# A nanobody against an acidic helical surface

A surface rich in carboxylates poses a chemical problem. Water solvates these groups well, so a binder that covers them must repay the lost hydration with hydrogen bonds or positive charges, while also fitting the nonpolar patches between them. The site on our target, an ABM domain-containing protein from Reichenbachiella, is such a surface: mostly helical, with aspartates among lysines and hydrophobic residues, and a strand alongside.

Target sequence: MYRVIWRYRVESERIKDFLKVYDSKGDWVQLFSKSPDYVKTELFCETETNQMFITIDYWTSKEAYQEFYKKHKKEVDLIDALGDNMTSLEERVAELMT

Starting nanobody (VHH): EVQLVESGGGLVQPGGSLRLSCAASGYTGIIYRMGWYRQAPGKGREFVAAIYDSGITAYADSVKGRFTISRDNSKNTVYLQMNSLRAEDTAVYYCAARLDPLTATKYWGQGTQVTVSS

Backbone model:
Amino acid sequence: MYRVIWRYRVESERIKDFLKVYDSKGDWVQLFSKSPDYVKTELFCETETNQMFITIDYWTSKEAYQEFYKKHKKEVDLIDALGDNMTSLEERVAELMT
Amino acid sequence: EVQLVESGGGLVQPGGSLRLSCAASGYTGIIYRMGWYRQAPGKGREFVAAIYDSGITAYADSVKGRFTISRDNSKNTVYLQMNSLRAEDTAVYYCAARLDPLTATKYWGQGTQVTVSS
Repeated sequence: MYRVIWRYRVESERIKDFLKVYDSKGDWVQLFSKSPDYVKTELFCETETNQMFITIDYWTSKEAYQEFYKKHKKEVDLIDALGDNMTSLEERVAELMT
Repeated sequence: EVQLVESGGGLVQPGGSLRLSCAASGYTGIIYRMGWYRQAPGKGREFVAAIYDSGITAYADSVKGRFTISRDNSKNTVYLQMNSLRAEDTAVYYCAARLDPLTATKYWGQGTQVTVSS
């Protein structure tokens, strides 16, 4: 199981828009669900502020994750661009293998 | 490794224009995303504009219609044309680059000061 952990700081007035794109029914999950190797995404809000969010994306392998991004690059770029207007921080916290 | 050098900052009156440039060196491929962030004193760094290697652009709502981002891949350079400048645009402007969609690593320039004052 391959996991990618992302962290975001979201503008207060854009949180509703962020959730529409990044939650379990959002644009990212809808795109990733085209792959049989995509498992799920979990979304968390940090308890001390309402502006820091973490996603964990689950894939069957790192190779499947990498190949998906190459194959669907245009769609990935479009969704990445939606997030740019909503977030002041975007970082990949970790990659994990189990 | 990758180095980003900003230029074009300065002092300008309200309603004026400036053009920022950011040249990337130390990388031979096409940079996935280049963009601009800004930071006013006592505030956090905020997104301004980005341009992807596909040509897709994104803008903060506060700058839409006034700022235009563009890139010249032959020079690995990104530009920010800033029109109709306001006092609230006063900040240090930072160039940022993300080399690859699979990594989060951002490379940052040292920043260039933009001051909008009468």

All structures and binding effects here come from computation, and none is an experimental measurement. Residues are numbered sequentially along each chain, without an antibody numbering scheme. Every edit is in the binder, and each variant is built on and compared with the reference, the best design up to that point.

At the start, binder CDR1 and CDR2 face the helical stretch bearing target Asp77, Asp80, Ala81 and Asp84. CDR3 reaches toward target Tyr65 and Tyr69 and the strand carrying target Glu90 and Arg92.

## The CDR2 and CDR3 faces

With p.Ile56Val + p.Leu102Gly, computed binding goes down. In the reference, binder Ile56 in CDR2 rests against target Asp77 and Leu78. Binder Leu102 in CDR3 lies on target Tyr65, Gln66 and Tyr69, and its backbone hydrogen-bonds to target Arg92. The variant has no reliable docked arrangement, so its contacts are unknown. Valine removes one carbon, whereas glycine removes a whole side chain and loosens the backbone. That makes glycine the likelier cause, though this pair alone cannot show it.

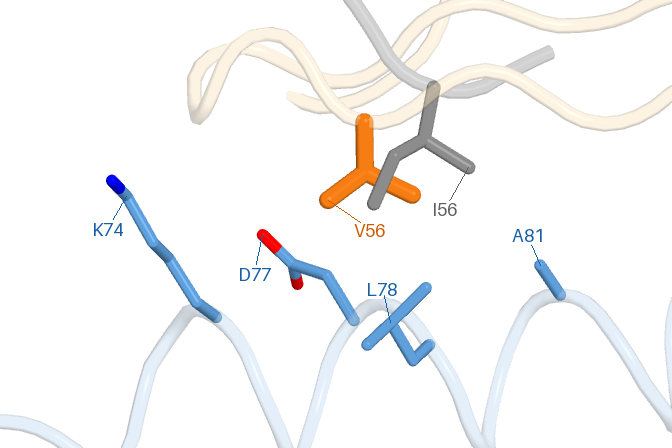
The p.Ile56Val edit near target Lys74, Asp77, Leu78 and Ala81, with the old side chain in gray, the new one in orange and target residues in blue. Only one of the repeated predictions is pictured each time, with dashes for its possible hydrogen bonds; the text goes by what most predictions agree on, which may be fewer bonds.

The variant p.Tyr52Phe + p.Ile56Leu sends computed binding far down. Binder Tyr52 in CDR2 covers target Asp77, Asp80 and Ala81, and hydrogen-bonds to target Asp84 and the backbone of target Asp80 and Ala81. Phenylalanine keeps the ring but lacks the hydroxyl, while leucine moves the branch of residue 56 outward. Either change could spoil the fit, and the model cannot place this binder with confidence.

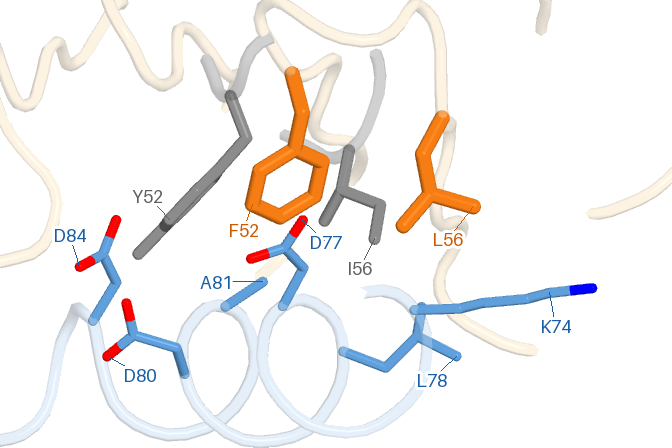
The edits p.Tyr52Phe + p.Ile56Leu beside target Asp77, Leu78, Asp80, Ala81 and Asp84.

For p.Asp100Ser, computed binding stays about level. Neither aspartate nor serine at this CDR3 position holds a lasting contact with the target, which may be why the charge matters so little. Elsewhere, a hydrogen bond from binder Asp61 to target Asn85 disappears at no evident cost. The starting design remains the reference.

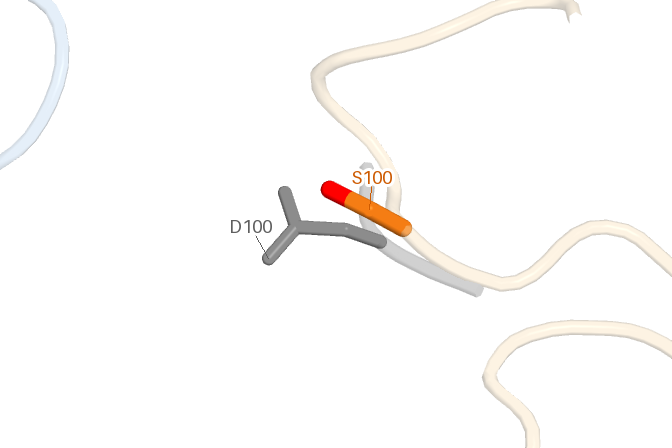
The p.Asp100Ser edit, with no target residue near enough to be drawn.

Under p.Arg33Leu + p.Ile56Glu, computed binding goes down steeply. Binder Arg33 in CDR1 forms a salt bridge with target Asp84, which leucine cannot do. Glutamate at 56 would bring a negative charge to a spot beside target Asp77 and Leu78. Both edits seem ill suited to an acidic helix, but they are not separated here, and no dependable complex emerges.

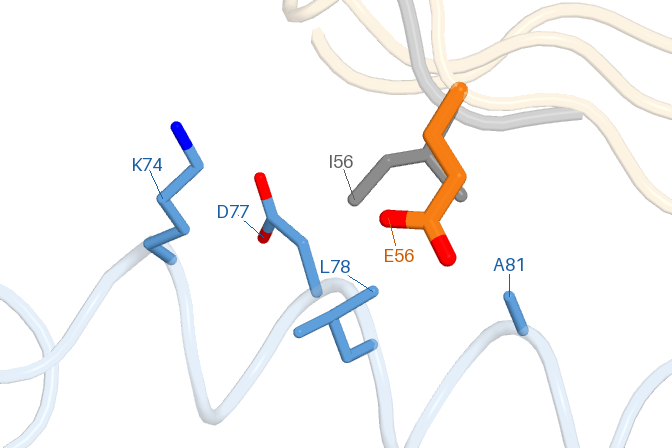
The p.Ile56Glu edit near target Lys74, Asp77 and Leu78, with the variant laid onto the earlier design's pose.

With p.Ile56Val alone, computed binding goes up, and this variant becomes the reference. Valine keeps isoleucine's contacts with target Asp77 and Leu78 and adds one with target Lys74, although the bond from binder Asp61 to target Asn85 is lost. A shorter side chain that is still branched at the beta carbon may seat more snugly. The result also points to Gly102 as the liability in the first variant, which differs from this one only there.

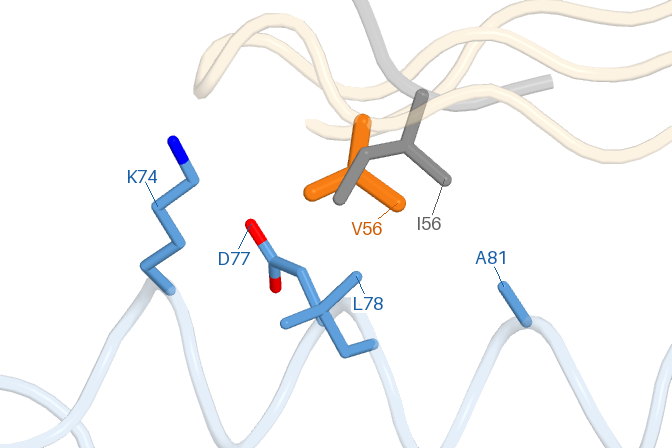
The p.Ile56Val edit beside target Lys74, Asp77, Leu78 and Ala81.

Adding p.Asp100Ser + p.Leu102Phe moves computed binding up, and both edits carry forward. Binder Ser100 still has no stable partner. Binder Phe102 meets target Tyr65, Gln66 and Tyr69 as leucine does, and keeps the backbone bond to target Arg92. Meanwhile, binder Phe47 loses touch with target Asn85, and binder Tyr52 loses its bond to target Asp84. Since the serine edit is neutral on the starting design, the gain probably comes from phenylalanine, whose broad ring suits a patch lined by tyrosines. It is not tested alone, however.

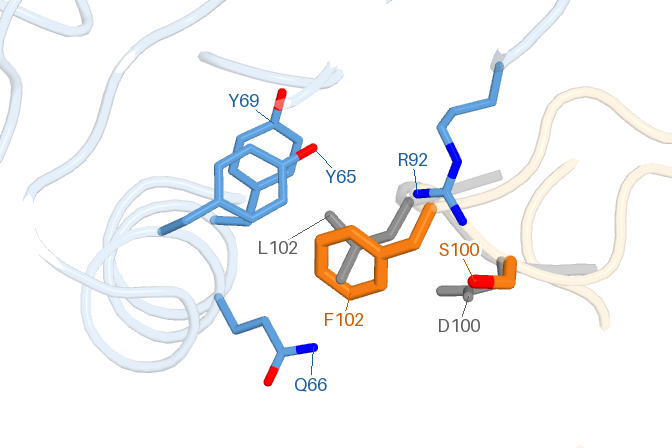
The edits p.Asp100Ser + p.Leu102Phe, shown with target Tyr65, Gln66, Tyr69 and Arg92.

## Around target Lys73 and Asp77

Computed binding for p.Ser54Thr goes down sharply. Binder Ser54 in CDR2 touches target Lys73 and hydrogen-bonds to target Asp77. Threonine, which adds a methyl group and retains the hydroxyl, does both too, and binder Phe47 even regains its contact with target Asn85. These contacts do not explain the drop.

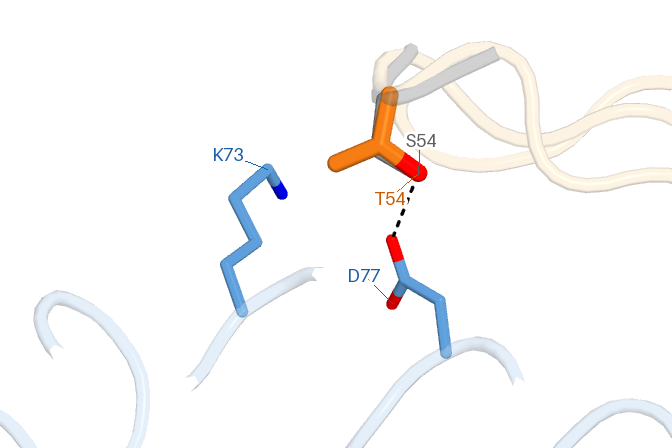
The p.Ser54Thr edit next to target Lys73 and Asp77.

The combination p.Ser54Thr + p.Lys106Leu takes computed binding up and becomes the reference. Binder Thr54 now lies against target Lys73, Lys74 and Asp77, still hydrogen-bonded to the aspartate. Binder Tyr32 gains a bond to target Asp80. Binder Tyr52 trades its bond to that side chain for one to the same residue's backbone, and recovers its bond to target Asp84.

Only the CDR3 edit at 106 distinguishes this variant from the previous one, yet neither lysine nor leucine there steadily touches the target. An indirect effect on loop shape is possible, but the contacts do not reveal one. Threonine at 54 therefore cannot be called favorable by itself.

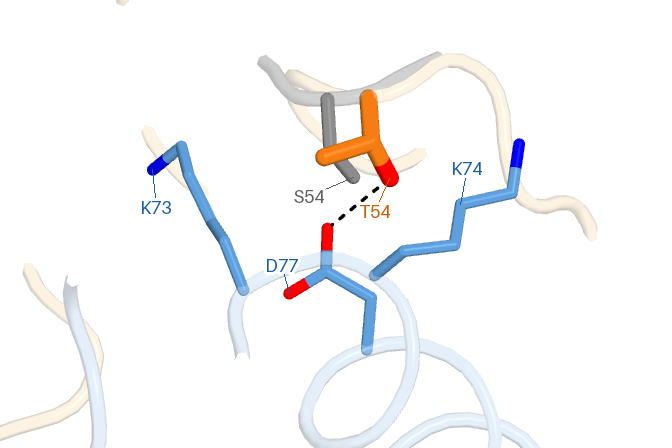
The p.Ser54Thr edit among target Lys73, Lys74 and Asp77.

## CDR1 at the aspartates, and the CDR3 tip

With p.Arg33Lys + p.Thr103Ser, computed binding goes a long way down. Binder Lys33 forms salt bridges with both target Asp80 and Asp84, where arginine pairs only with the latter. In CDR3, a glancing contact between binder Thr103 and target Trp6 gives way to an equally faint one between Ser103 and target Arg92.

Other contacts shift too. Binder Asp61 pairs with target Arg14 and binder Ala104 meets target Arg92, but binder Thr54 leaves target Lys74. Binder Tyr32 loses its bond to target Asp80, and binder Tyr52 switches from that residue's backbone to its side chain. Lysine may disturb the network around this aspartate, though the serine could also contribute. An extra salt bridge need not mean stronger predicted binding.

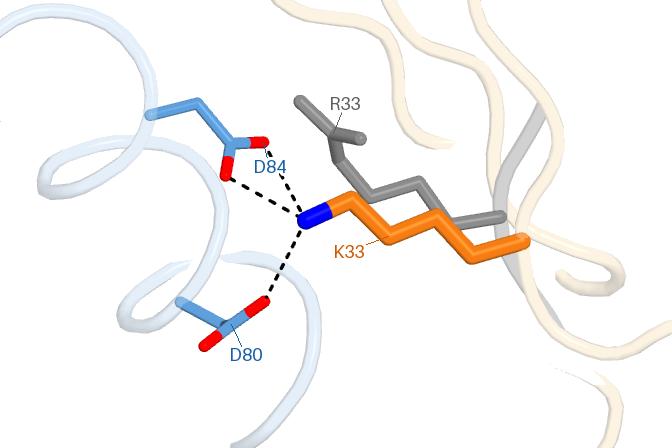
The p.Arg33Lys edit facing target Asp80 and Asp84.

For p.Arg33Leu + p.Phe102Val, computed binding goes down heavily, and the nanobody docks in a different orientation. Binder Leu33 rests on target Leu82, with no salt bridge to target Asp84. Binder Val102 only grazes target Gln30, in place of phenylalanine's contacts with the tyrosine patch and target Arg92. Removing a charge pair and an aromatic contact together plausibly leaves too little to hold the original arrangement, but each edit's share is unknown.

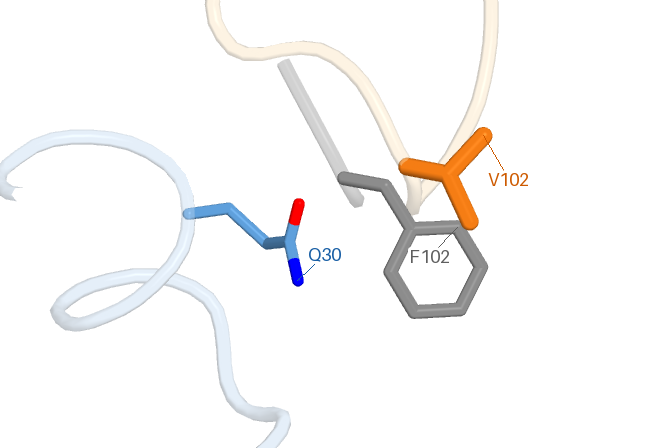
The p.Phe102Val edit near target Gln30, with the old binder laid onto the new pose.

## CDR2 along the helix, and CDR3 beside target Tyr69

The single edit p.Ala58Asp drives computed binding far down. Binder Ala58 sits against target Ala81 and Asp84. Aspartate would put a larger, charged group against a methyl and beside another carboxylate. Crowding, lost hydration and repulsion are all reasonable inferences, though the variant's placement is too uncertain to distinguish them.

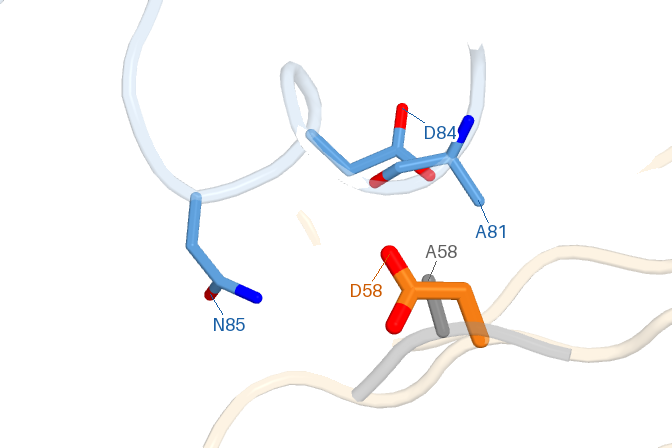
The p.Ala58Asp edit near target Ala81, Asp84 and Asn85.

When the edits are p.Ala50Gly + p.Tyr52Phe, computed binding goes down by a wide margin, and no trustworthy complex is found. Binder Ala50 only brushes target Asp84, so glycine gives up little direct contact, although it may make CDR2 more flexible. Phenylalanine again removes the hydroxyl of binder Tyr52. Both variants containing Phe52 fare badly, which suggests that the hydroxyl matters, but each carries a second edit.

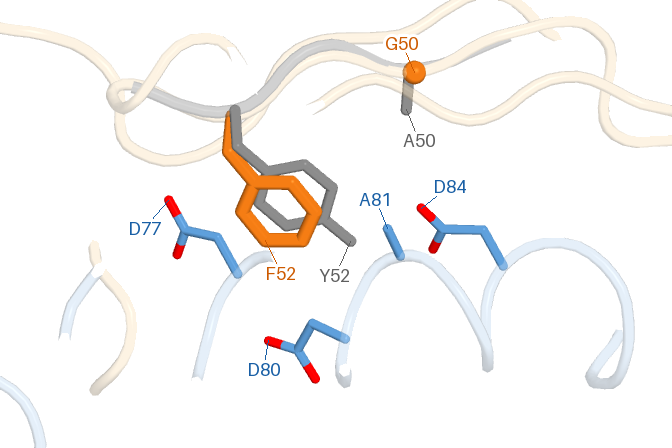
The edits p.Ala50Gly + p.Tyr52Phe near target Asp77, Asp80, Ala81 and Asp84, with the variant laid onto the earlier design's pose.

With p.Tyr52Lys, computed binding goes down greatly, and the docking becomes uncertain. A positive charge might seem suited to target Asp77, Asp80 and Asp84. However, a flexible lysine probably cannot reproduce the way tyrosine lays a flat ring on the helix while holding a hydrogen-bonding group in a fixed place.

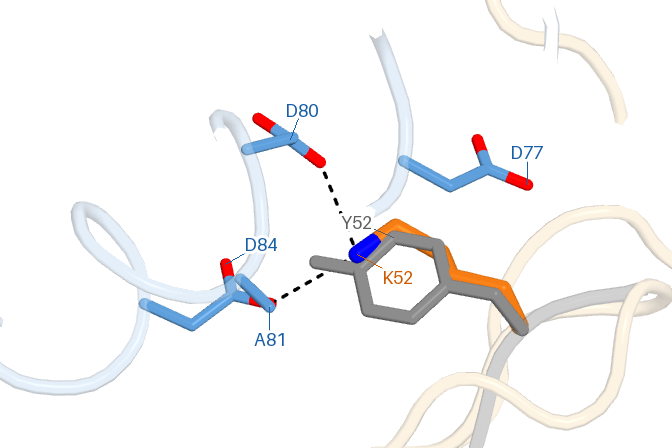
The p.Tyr52Lys edit beside target Asp77, Asp80, Ala81 and Asp84.

Computed binding also goes far down for p.Tyr52Asn, again without a settled placement. Asparagine can hydrogen-bond, but it is likely too short to cover target Ala81 and reach tyrosine's partners. Taken together, the substitutions at binder position 52 suggest a need for both the ring and its hydroxyl.

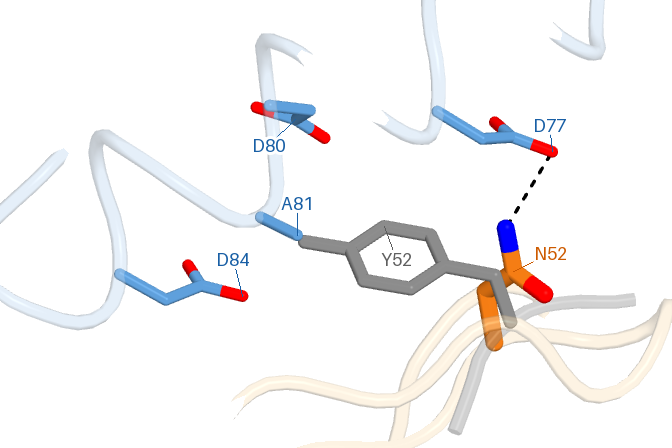
The p.Tyr52Asn edit beside target Asp77, Asp80, Ala81 and Asp84.

The pair p.Ala58Leu + p.Pro101Phe brings computed binding steeply down. Leucine asks for more room where binder Ala58 meets target Ala81 and Asp84. Binder Pro101 rests on target Tyr69 and restrains the CDR3 backbone, and phenylalanine adds bulk while releasing that restraint. With no credible model of the complex, either edit could be responsible.

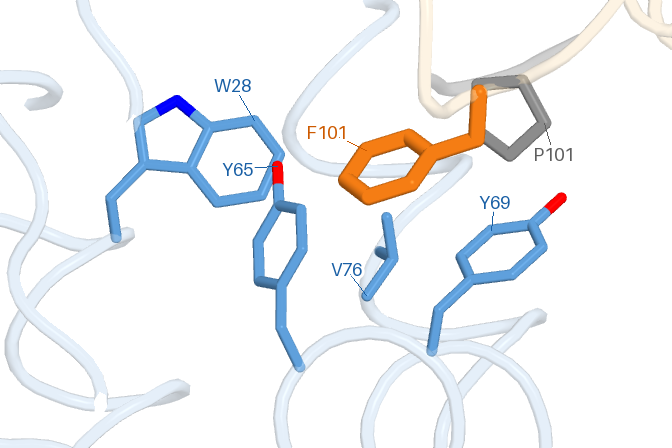
The p.Pro101Phe edit near target Trp28, Tyr65, Tyr69 and Val76.

With p.Val56Gln, computed binding goes down sharply, and the binder has no well-defined position. Binder Val56 nestles against target Lys74, Asp77 and Leu78. Glutamine is longer and polar, and probably matches the leucine and the carbon portions of its charged neighbors poorly.

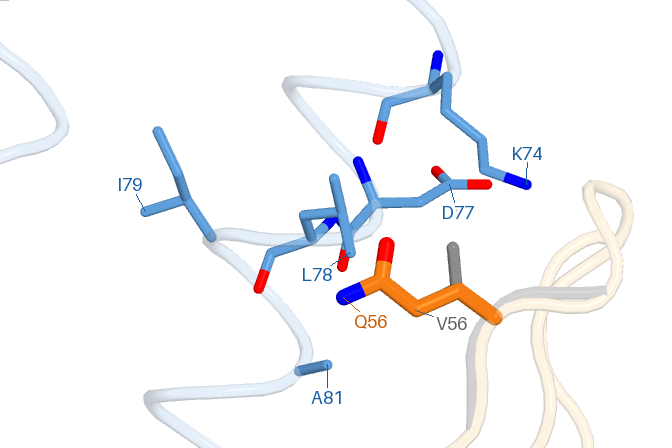
The p.Val56Gln edit near target Lys74, Asp77 and Leu78, with the variant laid onto the earlier design's pose.

## The interface as a whole

The best design carries p.Ser54Thr + p.Ile56Val + p.Asp100Ser + p.Leu102Phe + p.Lys106Leu. Its computed binding is far above that of the starting nanobody, and its interface is predicted with confidence.

Final sequence: EVQLVESGGGLVQPGGSLRLSCAASGYTGIIYRMGWYRQAPGKGREFVAAIYDTGVTAYADSVKGRFTISRDNSKNTVYLQMNSLRAEDTAVYYCAARLSPFTATLYWGQGTQVTVSS

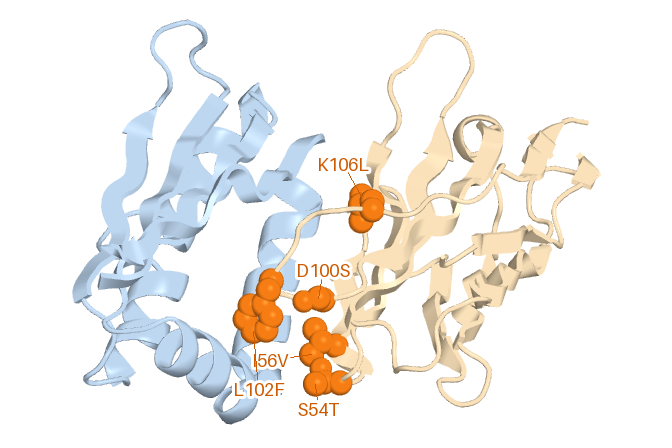
The whole final complex, with the target in pale blue, the binder in pale orange and the side chains that differ from the start as orange spheres.

On the acidic helix, the predictions favor tyrosine at binder position 52, combining a ring with hydrogen bonds around target Asp80, Ala81 and Asp84. They favor keeping binder Arg33 opposite target Asp84, although it is only ever changed alongside another residue. Binder Tyr32 bonds to target Asp77 and Asp80, binder Asp53 pairs with target Lys73, and binder Arg98 pairs with target Asp80 and Glu90, but these three are never varied.

For close packing, the predictions favor a compact, beta-branched valine at binder position 56 and a small alanine at 58. Against the target's tyrosine patch they favor a large hydrophobic side chain at binder position 102, preferably phenylalanine, with Pro101 retained beside it. Binder position 54 supplies a hydroxyl to target Asp77, with threonine favored only in the company of Leu106, while position 100 accepts aspartate or serine.

The changes to avoid, by these predictions, are replacing binder Tyr52, putting long polar or acidic side chains at 56, adding negative charge or probably bulk at 58, and shrinking the side chain at 102.